Scientist: The target is the lactam utilization protein LamB from a Flavobacteriaceae bacterium.

Target sequence: MDSLKNHIHINLDVGEGIVDETQLFSKVSAVNIACGGHAGDDFTISLAINFALENQNEIGLHPSYQDRENFGRLSMQLSSDELIAQWYGQYELFIKNLNRENATLNHIKPHGALYNDLLHNQNLAKAFVRSLSFFSQPLIVYTMYGSALHKEAKAANFEVQFEAFLDRSYLSSLKLTPRSIKGAILEEPTEVMTQLNHLKLNKGLYNLTDTWIPIKAQTYCLHSDHSNTLAILNYLHRNFRP

Starting minibinder: RTPSPYNFAEYDDAELRSKARALLLFAQLSPDDADIDDLSRLLRAENFEGMTIRELVAYVKRWYRASR

This is the structural model for those sequences.
Amino acid sequence: MDSLKNHIHINLDVGEGIVDETQLFSKVSAVNIACGGHAGDDFTISLAINFALENQNEIGLHPSYQDRENFGRLSMQLSSDELIAQWYGQYELFIKNLNRENATLNHIKPHGALYNDLLHNQNLAKAFVRSLSFFSQPLIVYTMYGSALHKEAKAANFEVQFEAFLDRSYLSSLKLTPRSIKGAILEEPTEVMTQLNHLKLNKGLYNLTDTWIPIKAQTYCLHSDHSNTLAILNYLHRNFRP
Amino acid sequence: RTPSPYNFAEYDDAELRSKARALLLFAQLSPDDADIDDLSRLLRAENFEGMTIRELVAYVKRWYRASR
Repeated sequence: MDSLKNHIHINLDVGEGIVDETQLFSKVSAVNIACGGHAGDDFTISLAINFALENQNEIGLHPSYQDRENFGRLSMQLSSDELIAQWYGQYELFIKNLNRENATLNHIKPHGALYNDLLHNQNLAKAFVRSLSFFSQPLIVYTMYGSALHKEAKAANFEVQFEAFLDRSYLSSLKLTPRSIKGAILEEPTEVMTQLNHLKLNKGLYNLTDTWIPIKAQTYCLHSDHSNTLAILNYLHRNFRP
Repeated sequence: RTPSPYNFAEYDDAELRSKARALLLFAQLSPDDADIDDLSRLLRAENFEGMTIRELVAYVKRWYRASR
């Protein structure tokens, strides 16, 4: 019986080709599979879906701005139509492979700059949510509580799971500390456990200057490309008490 | 069951090596560089079109064990 997974829903970005992520699948609840925007192709999507099925992970797609060169991390000043065209190809690629593997889609989590733009840009969020009509099945949207995407998804009757980041420090409830800033990434397992306990039990966290930030969360992200993620997950599994 | 349409002969060397590494890792094996190079050569030389990804991973597991 895995106590952590029964009480804490952890999600992980996968299929990005950066690191060996294979040891992490069994330790998390959900995976977000890169689907051809910032990373991924038919081969990597099929491989990740098949492995997620073996590990009983919830499977979601991880769309981005269509910019491999910058790994989807640069905001693009796209019209609503341009955004929809860019990610429609990612949808098609992902669904083809999902059907090939006989898997069930659980959720959608945007990547990088698209994730961040959808927190703050109401018109973009409205367009993105309208495009979710591509799916003929129930779909959960991962986003931060109080974001533009949260509001538009809820108005369109989509289920939303609120996301917080266990391995990142925050500037505000809708803004992570930029990765270039010292302290942006929490690398020590004890720091991550402290943040988890605050988020789960007290519905918030402390920022870098010890200011309390209220945060509502139902799913918790760890990044596979951080140097200490496996050690952090192992520590959480060993030390979590409900 | 839908076969995978992958044609490994068309990847450049760096892409092929990356795919070989991914296959070995997702097969839950502990590959060294020689294993990755050997599988890369096999993938380029043989025709694996028509296999599902599941069948390909199973094949890689059997190949790895036989080479030990």

All structures and effects on binding here are computed predictions, with no experimental measurements behind them.

The first candidate makes the binder substitutions K19L and F26L. What do the original residues touch, and how does it fare?

Colleague: Both sit in helix 1. Lys19 forms a salt bridge with target Asp41 and rests against Phe43, while Phe26 contacts target Glu21, Thr22, Phe25, Leu47 and Phe51. The candidate ranks far worse than the start. Leu19 keeps only the Phe43 contact, Leu26 meets target Asn50 and Phe51, and the binder shifts position. Losing the charge, the aromatic ring or both could be responsible.

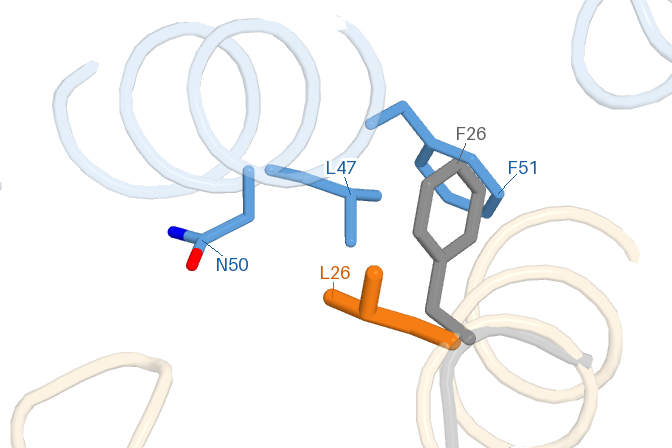
F26L near target Leu47, Asn50 and Phe51, with the old binder laid onto the new pose, the old side chain gray, the new one orange and target residues blue. Each close-up shows one of several predicted models, with close polar atoms joined by dashes; the text goes by what most predictions agree on, which may be fewer bonds.

Scientist: What about K19R alone, replacing the lysine that pairs with target Asp41?

Colleague: It ranks about level with the start, so Lys19 stays. Arginine makes the same salt bridge and also lies against target Phe43. Either long, positively charged side chain seems able to fill this role.

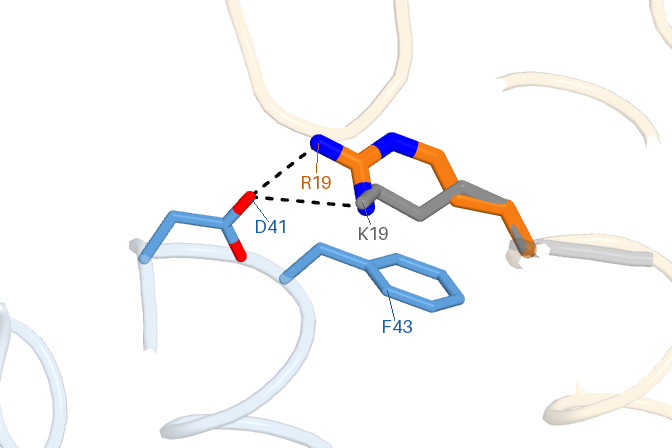
K19R beside target Asp41 and Phe43.

Scientist: How do L25N and F26M do together?

Colleague: In helix 1, Leu25 touches target Asp20, and Phe26 covers the patch that includes target Phe25, Leu47 and Phe51. This pair comes out far behind the start in the prediction. It has no reliable placement on the target, so contacts cannot explain the result. Giving up a nonpolar side chain and a broad ring together may leave too little surface to bury.

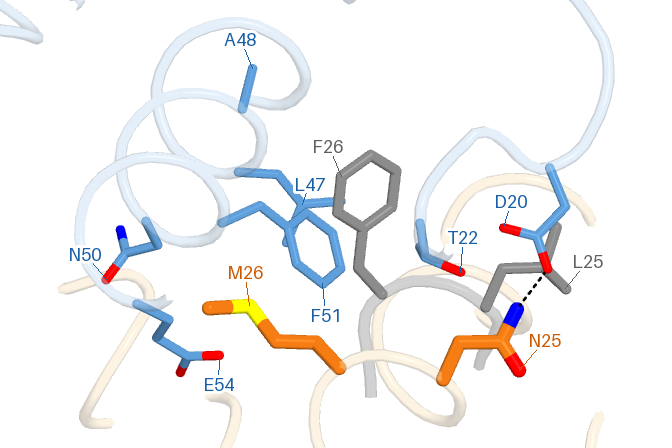
F26M and L25N with target residues including Asp20, Thr22, Leu47 and Phe51.

Scientist: And I53V with L56I, in helix 3?

Colleague: Ile53 nestles against target Phe43, Ser46, Leu47 and Asn50, whereas Leu56 only grazes Phe43. The candidate ranks lower than the start. Val53 reaches just Ser46 and Leu47, and Ile56 makes no lasting contact. Binder Arg54 also loses its hydrogen bond to target Asn50 and its salt bridge to Glu101. Valine, a carbon smaller than isoleucine, may underfill the site, though L56I could contribute too.

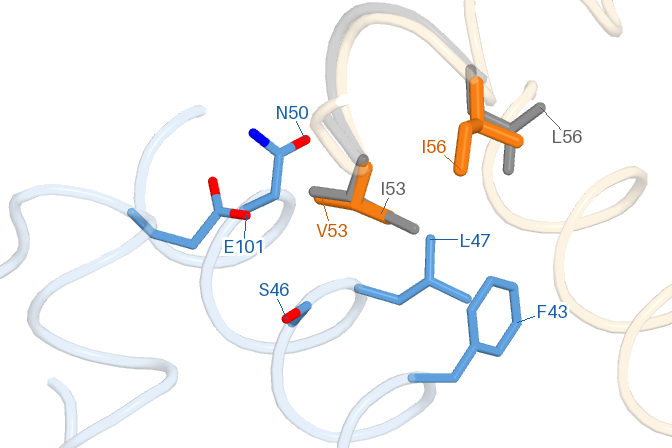
I53V and L56I with target Phe43, Ser46, Leu47, Asn50 and Glu101.

Scientist: Suppose T2D is paired with I53N.

Colleague: Thr2, in the binder's opening loop, leans on target Arg100, and Ile53 occupies the site by target Phe43 and Leu47. The combination is predicted to diminish binding greatly relative to the start. Asp2 hardly reaches Arg100. Asn53 hydrogen-bonds to target Ser46 and Glu101 but leaves Phe43 and Asn50, and binder Arg54 again loses its polar links. The new hydrogen bonds may not repay the cost of stripping water from an amide, although the two substitutions are not tested separately.

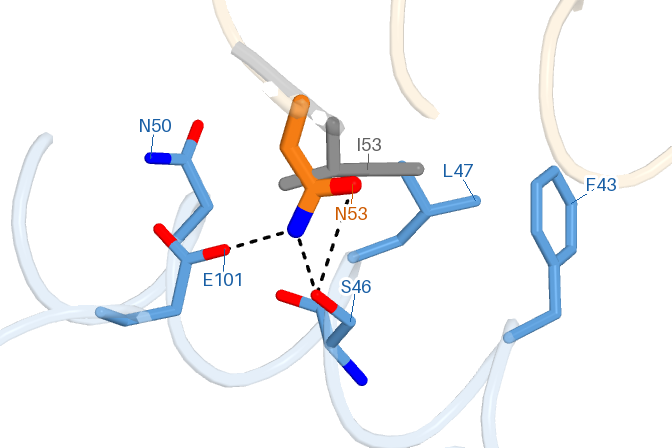
I53N among target Phe43, Ser46, Leu47, Asn50 and Glu101.

Scientist: What does R1Q do at the binder's amino terminus?

Colleague: Arg1 has no persistent contact with the target. The ranking is essentially unchanged, and the start remains the best design so far. Gln1 finds no steady partner either, which probably explains why the swap matters so little.

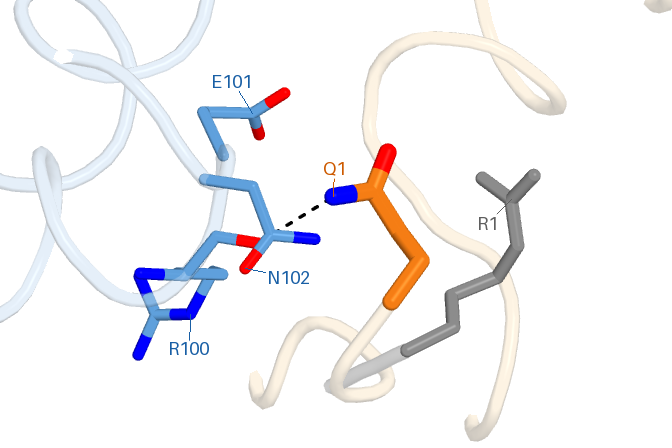
R1Q shown with target Arg100, Glu101 and Asn102.

Scientist: How about A22L, in helix 1?

Colleague: The binder's Ala22 only brushes target Phe43 and Leu47. This candidate ranks better than the start and becomes the best design so far. Leu22 settles against Phe43, so the larger nonpolar side chain probably fills space that alanine leaves open beside the ring.

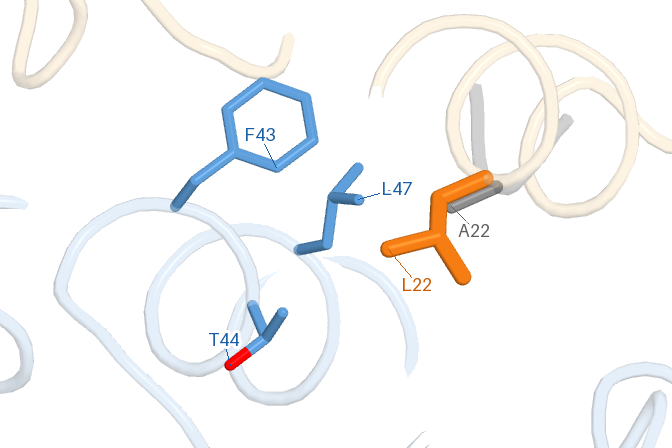
A22L beside target Phe43, Thr44 and Leu47.

Scientist: With Leu22 carried forward, what happens when L25Q replaces the leucine touching target Asp20?

Colleague: The prediction comes out about even, and Leu25 is retained. Gln25 still lies against Asp20. A contact with this charged loop residue apparently does not require a hydrophobic side chain.

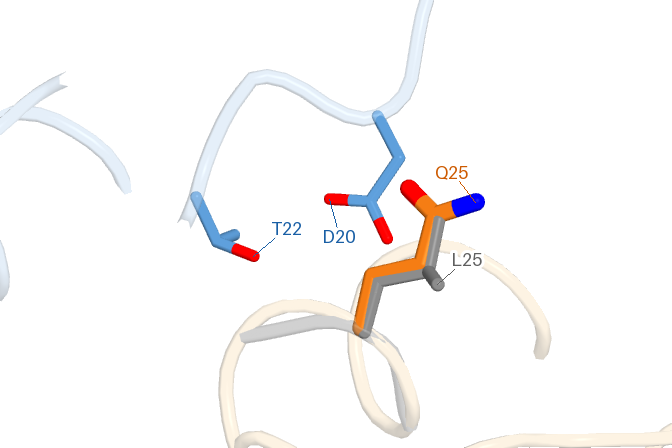
L25Q near target Asp20 and Thr22.

Scientist: What is the result of combining E15L with I53N?

Colleague: Glu15, in helix 1, sits close to the like charge of target Asp41, and Ile53 supplies nonpolar contact with target Phe43 and Leu47. The candidate ranks far lower than the best design so far. Its bound arrangement is too uncertain to assign contacts. I53N is a plausible cause, since it also appears in the poorly ranked pair with T2D, but the effect of removing Glu15's charge alone is unknown.

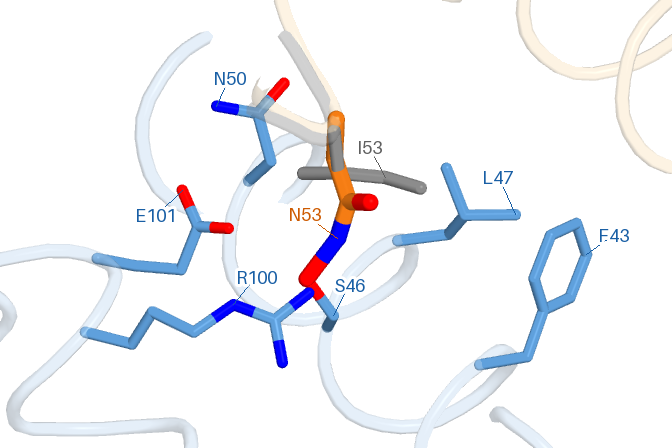
I53N with target Phe43, Ser46, Leu47, Asn50, Arg100 and Glu101.

Scientist: And F26Y together with Q28G?

Colleague: In the best design so far, binder Phe26 contacts target Thr22, Phe25, Leu47 and Phe51. Gln28, in the loop after helix 1, also touches Phe51. The pair ranks about the same and is not adopted. Tyr26 preserves the ring's contacts and adds a hydrogen bond to target Glu21, while Gly28 lets go of the target. Both substitutions may be neutral, or a gain from one may offset a loss from the other.

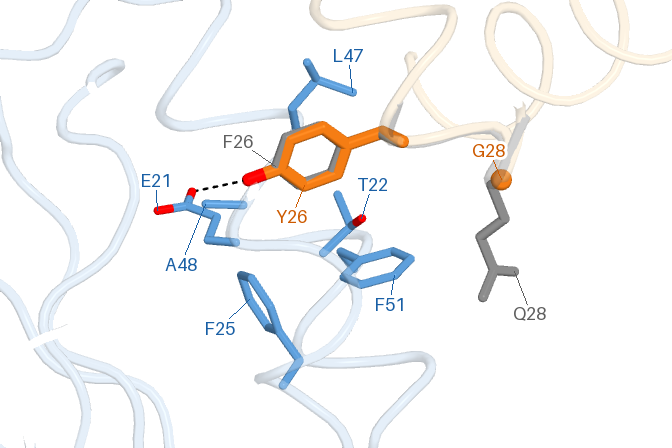
F26Y and Q28G with target residues including Glu21, Thr22, Phe25, Leu47 and Phe51.

Scientist: What about K19L by itself, at the lysine contacting target Asp41 and Phe43?

Colleague: It is predicted to diminish binding sharply, and no dependable bound structure emerges. Leucine cannot form a salt bridge, whereas arginine, which ranks level with lysine, keeps it. That suggests the positive charge facing Asp41 is important and nonpolar contact alone cannot replace it.

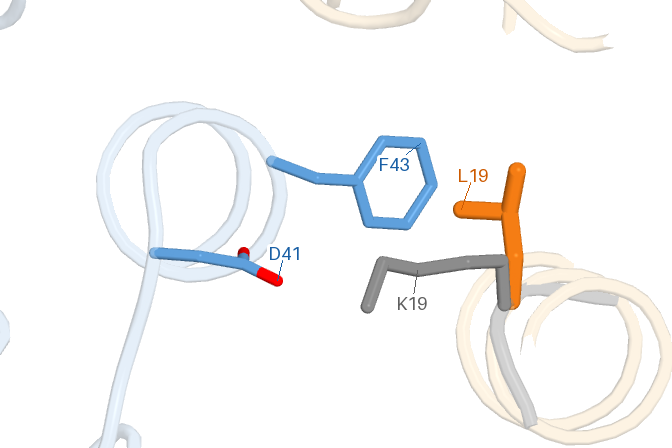
K19L near target Asp41 and Phe43, with the variant laid onto the earlier design's pose.

Scientist: Binder Leu22 rests against target Phe43. How does L22F compare?

Colleague: It comes out far behind in the prediction, so leucine stays. Phe22 contacts target Gly17 and Thr44 instead of Phe43. Elsewhere, binder Phe26 picks up target Ala48, and binder Glu15 is no longer near target Asp41, but these changes do not compensate. The ring seems too bulky or rigid for the space that leucine fits.

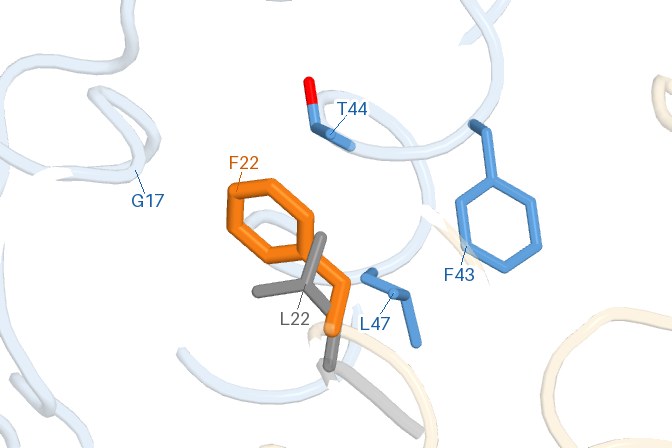
L22F among target Gly17, Phe43, Thr44 and Leu47.

Scientist: What do S4T and V57L do as a pair?

Colleague: Ser4, in the opening loop, has no stable target contact, and Val57, in helix 3, just skims target Leu47. Together the substitutions are predicted to boost binding, and both join Leu22 in the best design so far. Leu57 now presses against Leu47, while Thr4 lightly touches target Arg100. Binder Pro5 also gains contact with target Ser46 and a backbone-to-backbone hydrogen bond with Phe43. Leucine's longer reach and a better-seated loop may both help, but neither substitution can take the credit alone.

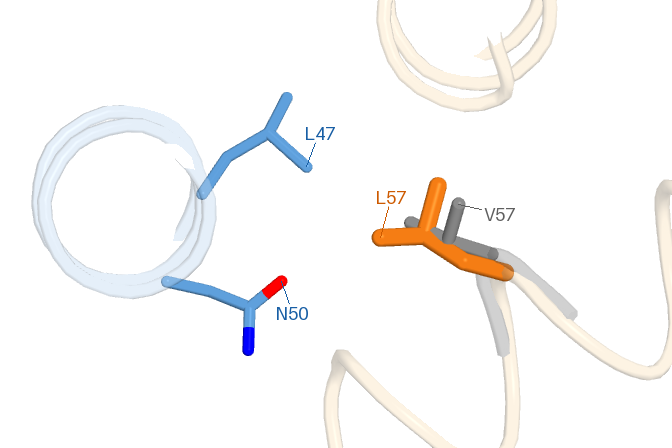
V57L beside target Leu47 and Asn50.

Scientist: In that design, Ile53 touches target Phe43, Leu47 and Asn50. What does I53Q do?

Colleague: It ranks far worse. Gln53 hydrogen-bonds to target Ser46 and still meets Leu47, but loses Phe43 and Asn50. Although binder Thr4 gains firmer contact with target Arg100, the backbone of binder Pro3 loses its hydrogen bond to that arginine. Binder Pro5 also loses its contact with target Asp42 and its backbone bond to Phe43. As a lone substitution, this is the clearest sign that position 53 favors a nonpolar side chain, which may also help seat the loop.

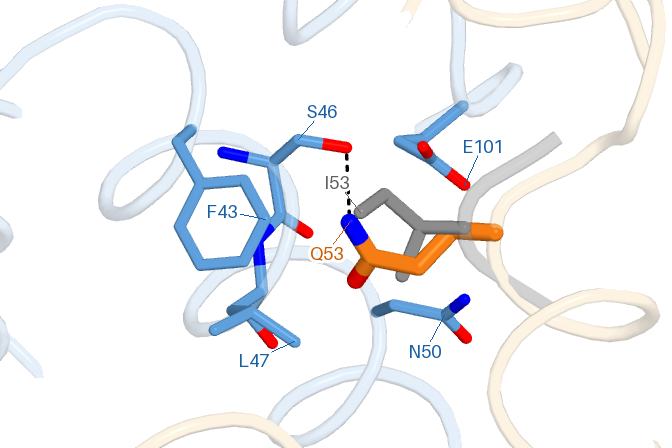
I53Q among target Phe43, Ser46, Leu47, Asn50 and Glu101.

Scientist: How does a candidate with P3Y and L22M fare?

Colleague: Pro3 provides that backbone hydrogen bond to target Arg100, and Leu22 lies against target Phe43. Compared with the best design so far, it ranks much lower. Tyr3 holds no steady contact, while Met22 touches target Phe43 and Thr44. Binder Thr2 comes away from Arg100, and binder Pro5 loses target Ser46 and the backbone bond to Phe43. Proline's rigidity may be what shapes this loop, though methionine could share the blame.

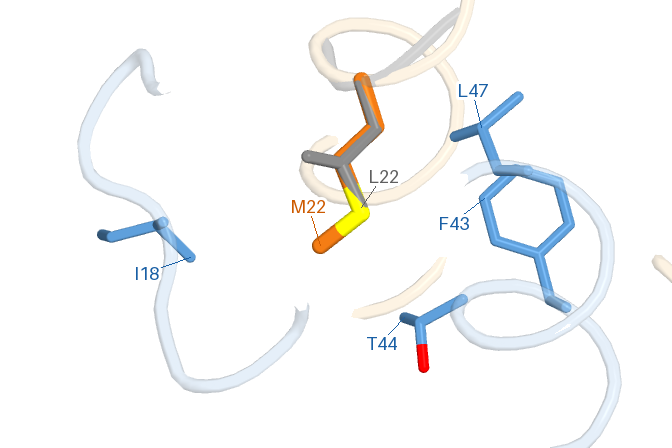
L22M with target Ile18, Phe43, Thr44 and Leu47.

Scientist: And P5R with L23W?

Colleague: Besides its backbone bond, Pro5 fits against target Asp42, Ser46 and Arg100. Leu23, in helix 1, contacts target Phe43. The prediction puts this candidate far behind, with no trustworthy pose from which to read contacts. Arginine might be repelled by Arg100, or tryptophan might crowd Phe43, but both ideas are conjecture.

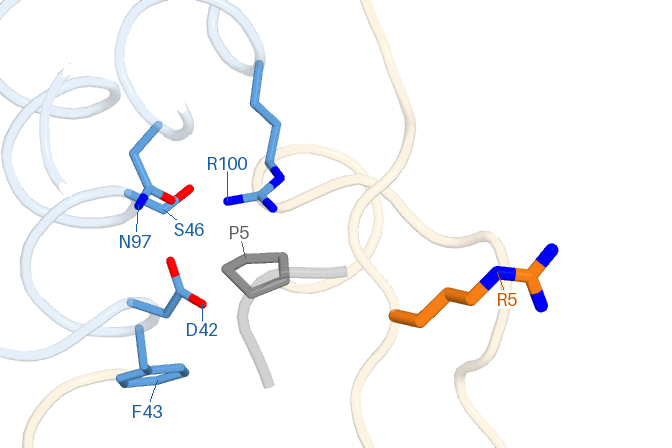
P5R near target Asp42, Phe43, Ser46, Asn97 and Arg100, with the variant laid onto the earlier design's pose.

Scientist: What about L22M with I53N, replacing two residues that both touch target Phe43?

Colleague: That ranks far worse than the best design so far. Neither new side chain lies against Phe43: Met22 meets target Thr44, and Asn53 contacts target Leu47 and hydrogen-bonds to Ser46 and Glu101. Binder Pro3 and Pro5 lose their backbone hydrogen bonds. The resemblance to I53Q points to the polar residue at 53, although L22M may add to the loss.

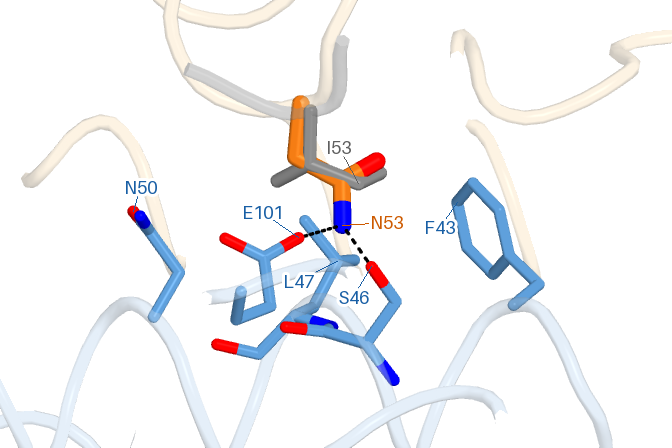
I53N beside target Phe43, Ser46, Leu47, Asn50 and Glu101.

Scientist: Which design is the best overall?

Colleague: The one carrying S4T, A22L and V57L. It ranks far better than the start, and its interface is predicted with confidence.

Final sequence: RTPTPYNFAEYDDAELRSKARLLLLFAQLSPDDADIDDLSRLLRAENFEGMTIRELLAYVKRWYRASR

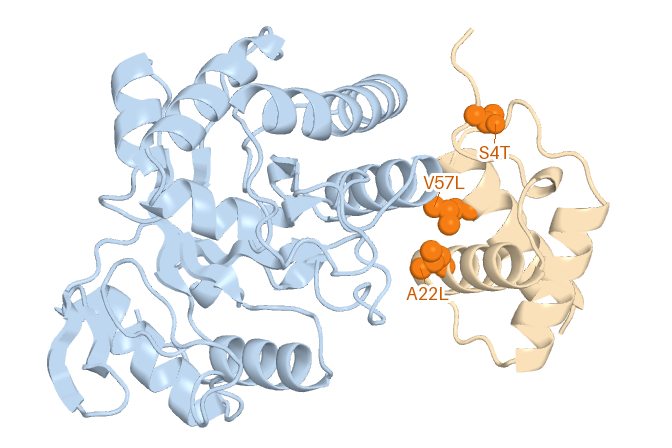
The whole final complex, with the target pale blue, the binder pale orange and the side chains that differ from the start as orange spheres.

Scientist: So what does this target want from a binder?

Colleague: The predictions favor a closely fitted nonpolar surface over target Phe43 and Leu47. Binder Tyr6, Phe8, Leu22, Leu23 and Ile53 gather around Phe43, while binder Phe26, Ile53 and Leu57 cover Leu47. Leucine is preferred at 22 and isoleucine at 53, and Leu57 is favored in combination with Thr4. Position 26 appears to suit an aromatic ring, either phenylalanine or tyrosine, reaching target Phe25 and Phe51.

Around that core, they favor lysine or arginine at binder position 19 to pair with target Asp41, and an opening loop that keeps Pro3 and Pro5, with their backbone bonds to target Arg100 and Phe43. Binder positions 1 and 25 tolerate glutamine. The predictions argue against removing the charge at 19, putting phenylalanine at 22 or placing a polar amide at 53, even when it makes new hydrogen bonds. Shrinking Ile53, dropping the ring at 26 and replacing the loop prolines also look unfavorable, though that evidence comes only from paired substitutions.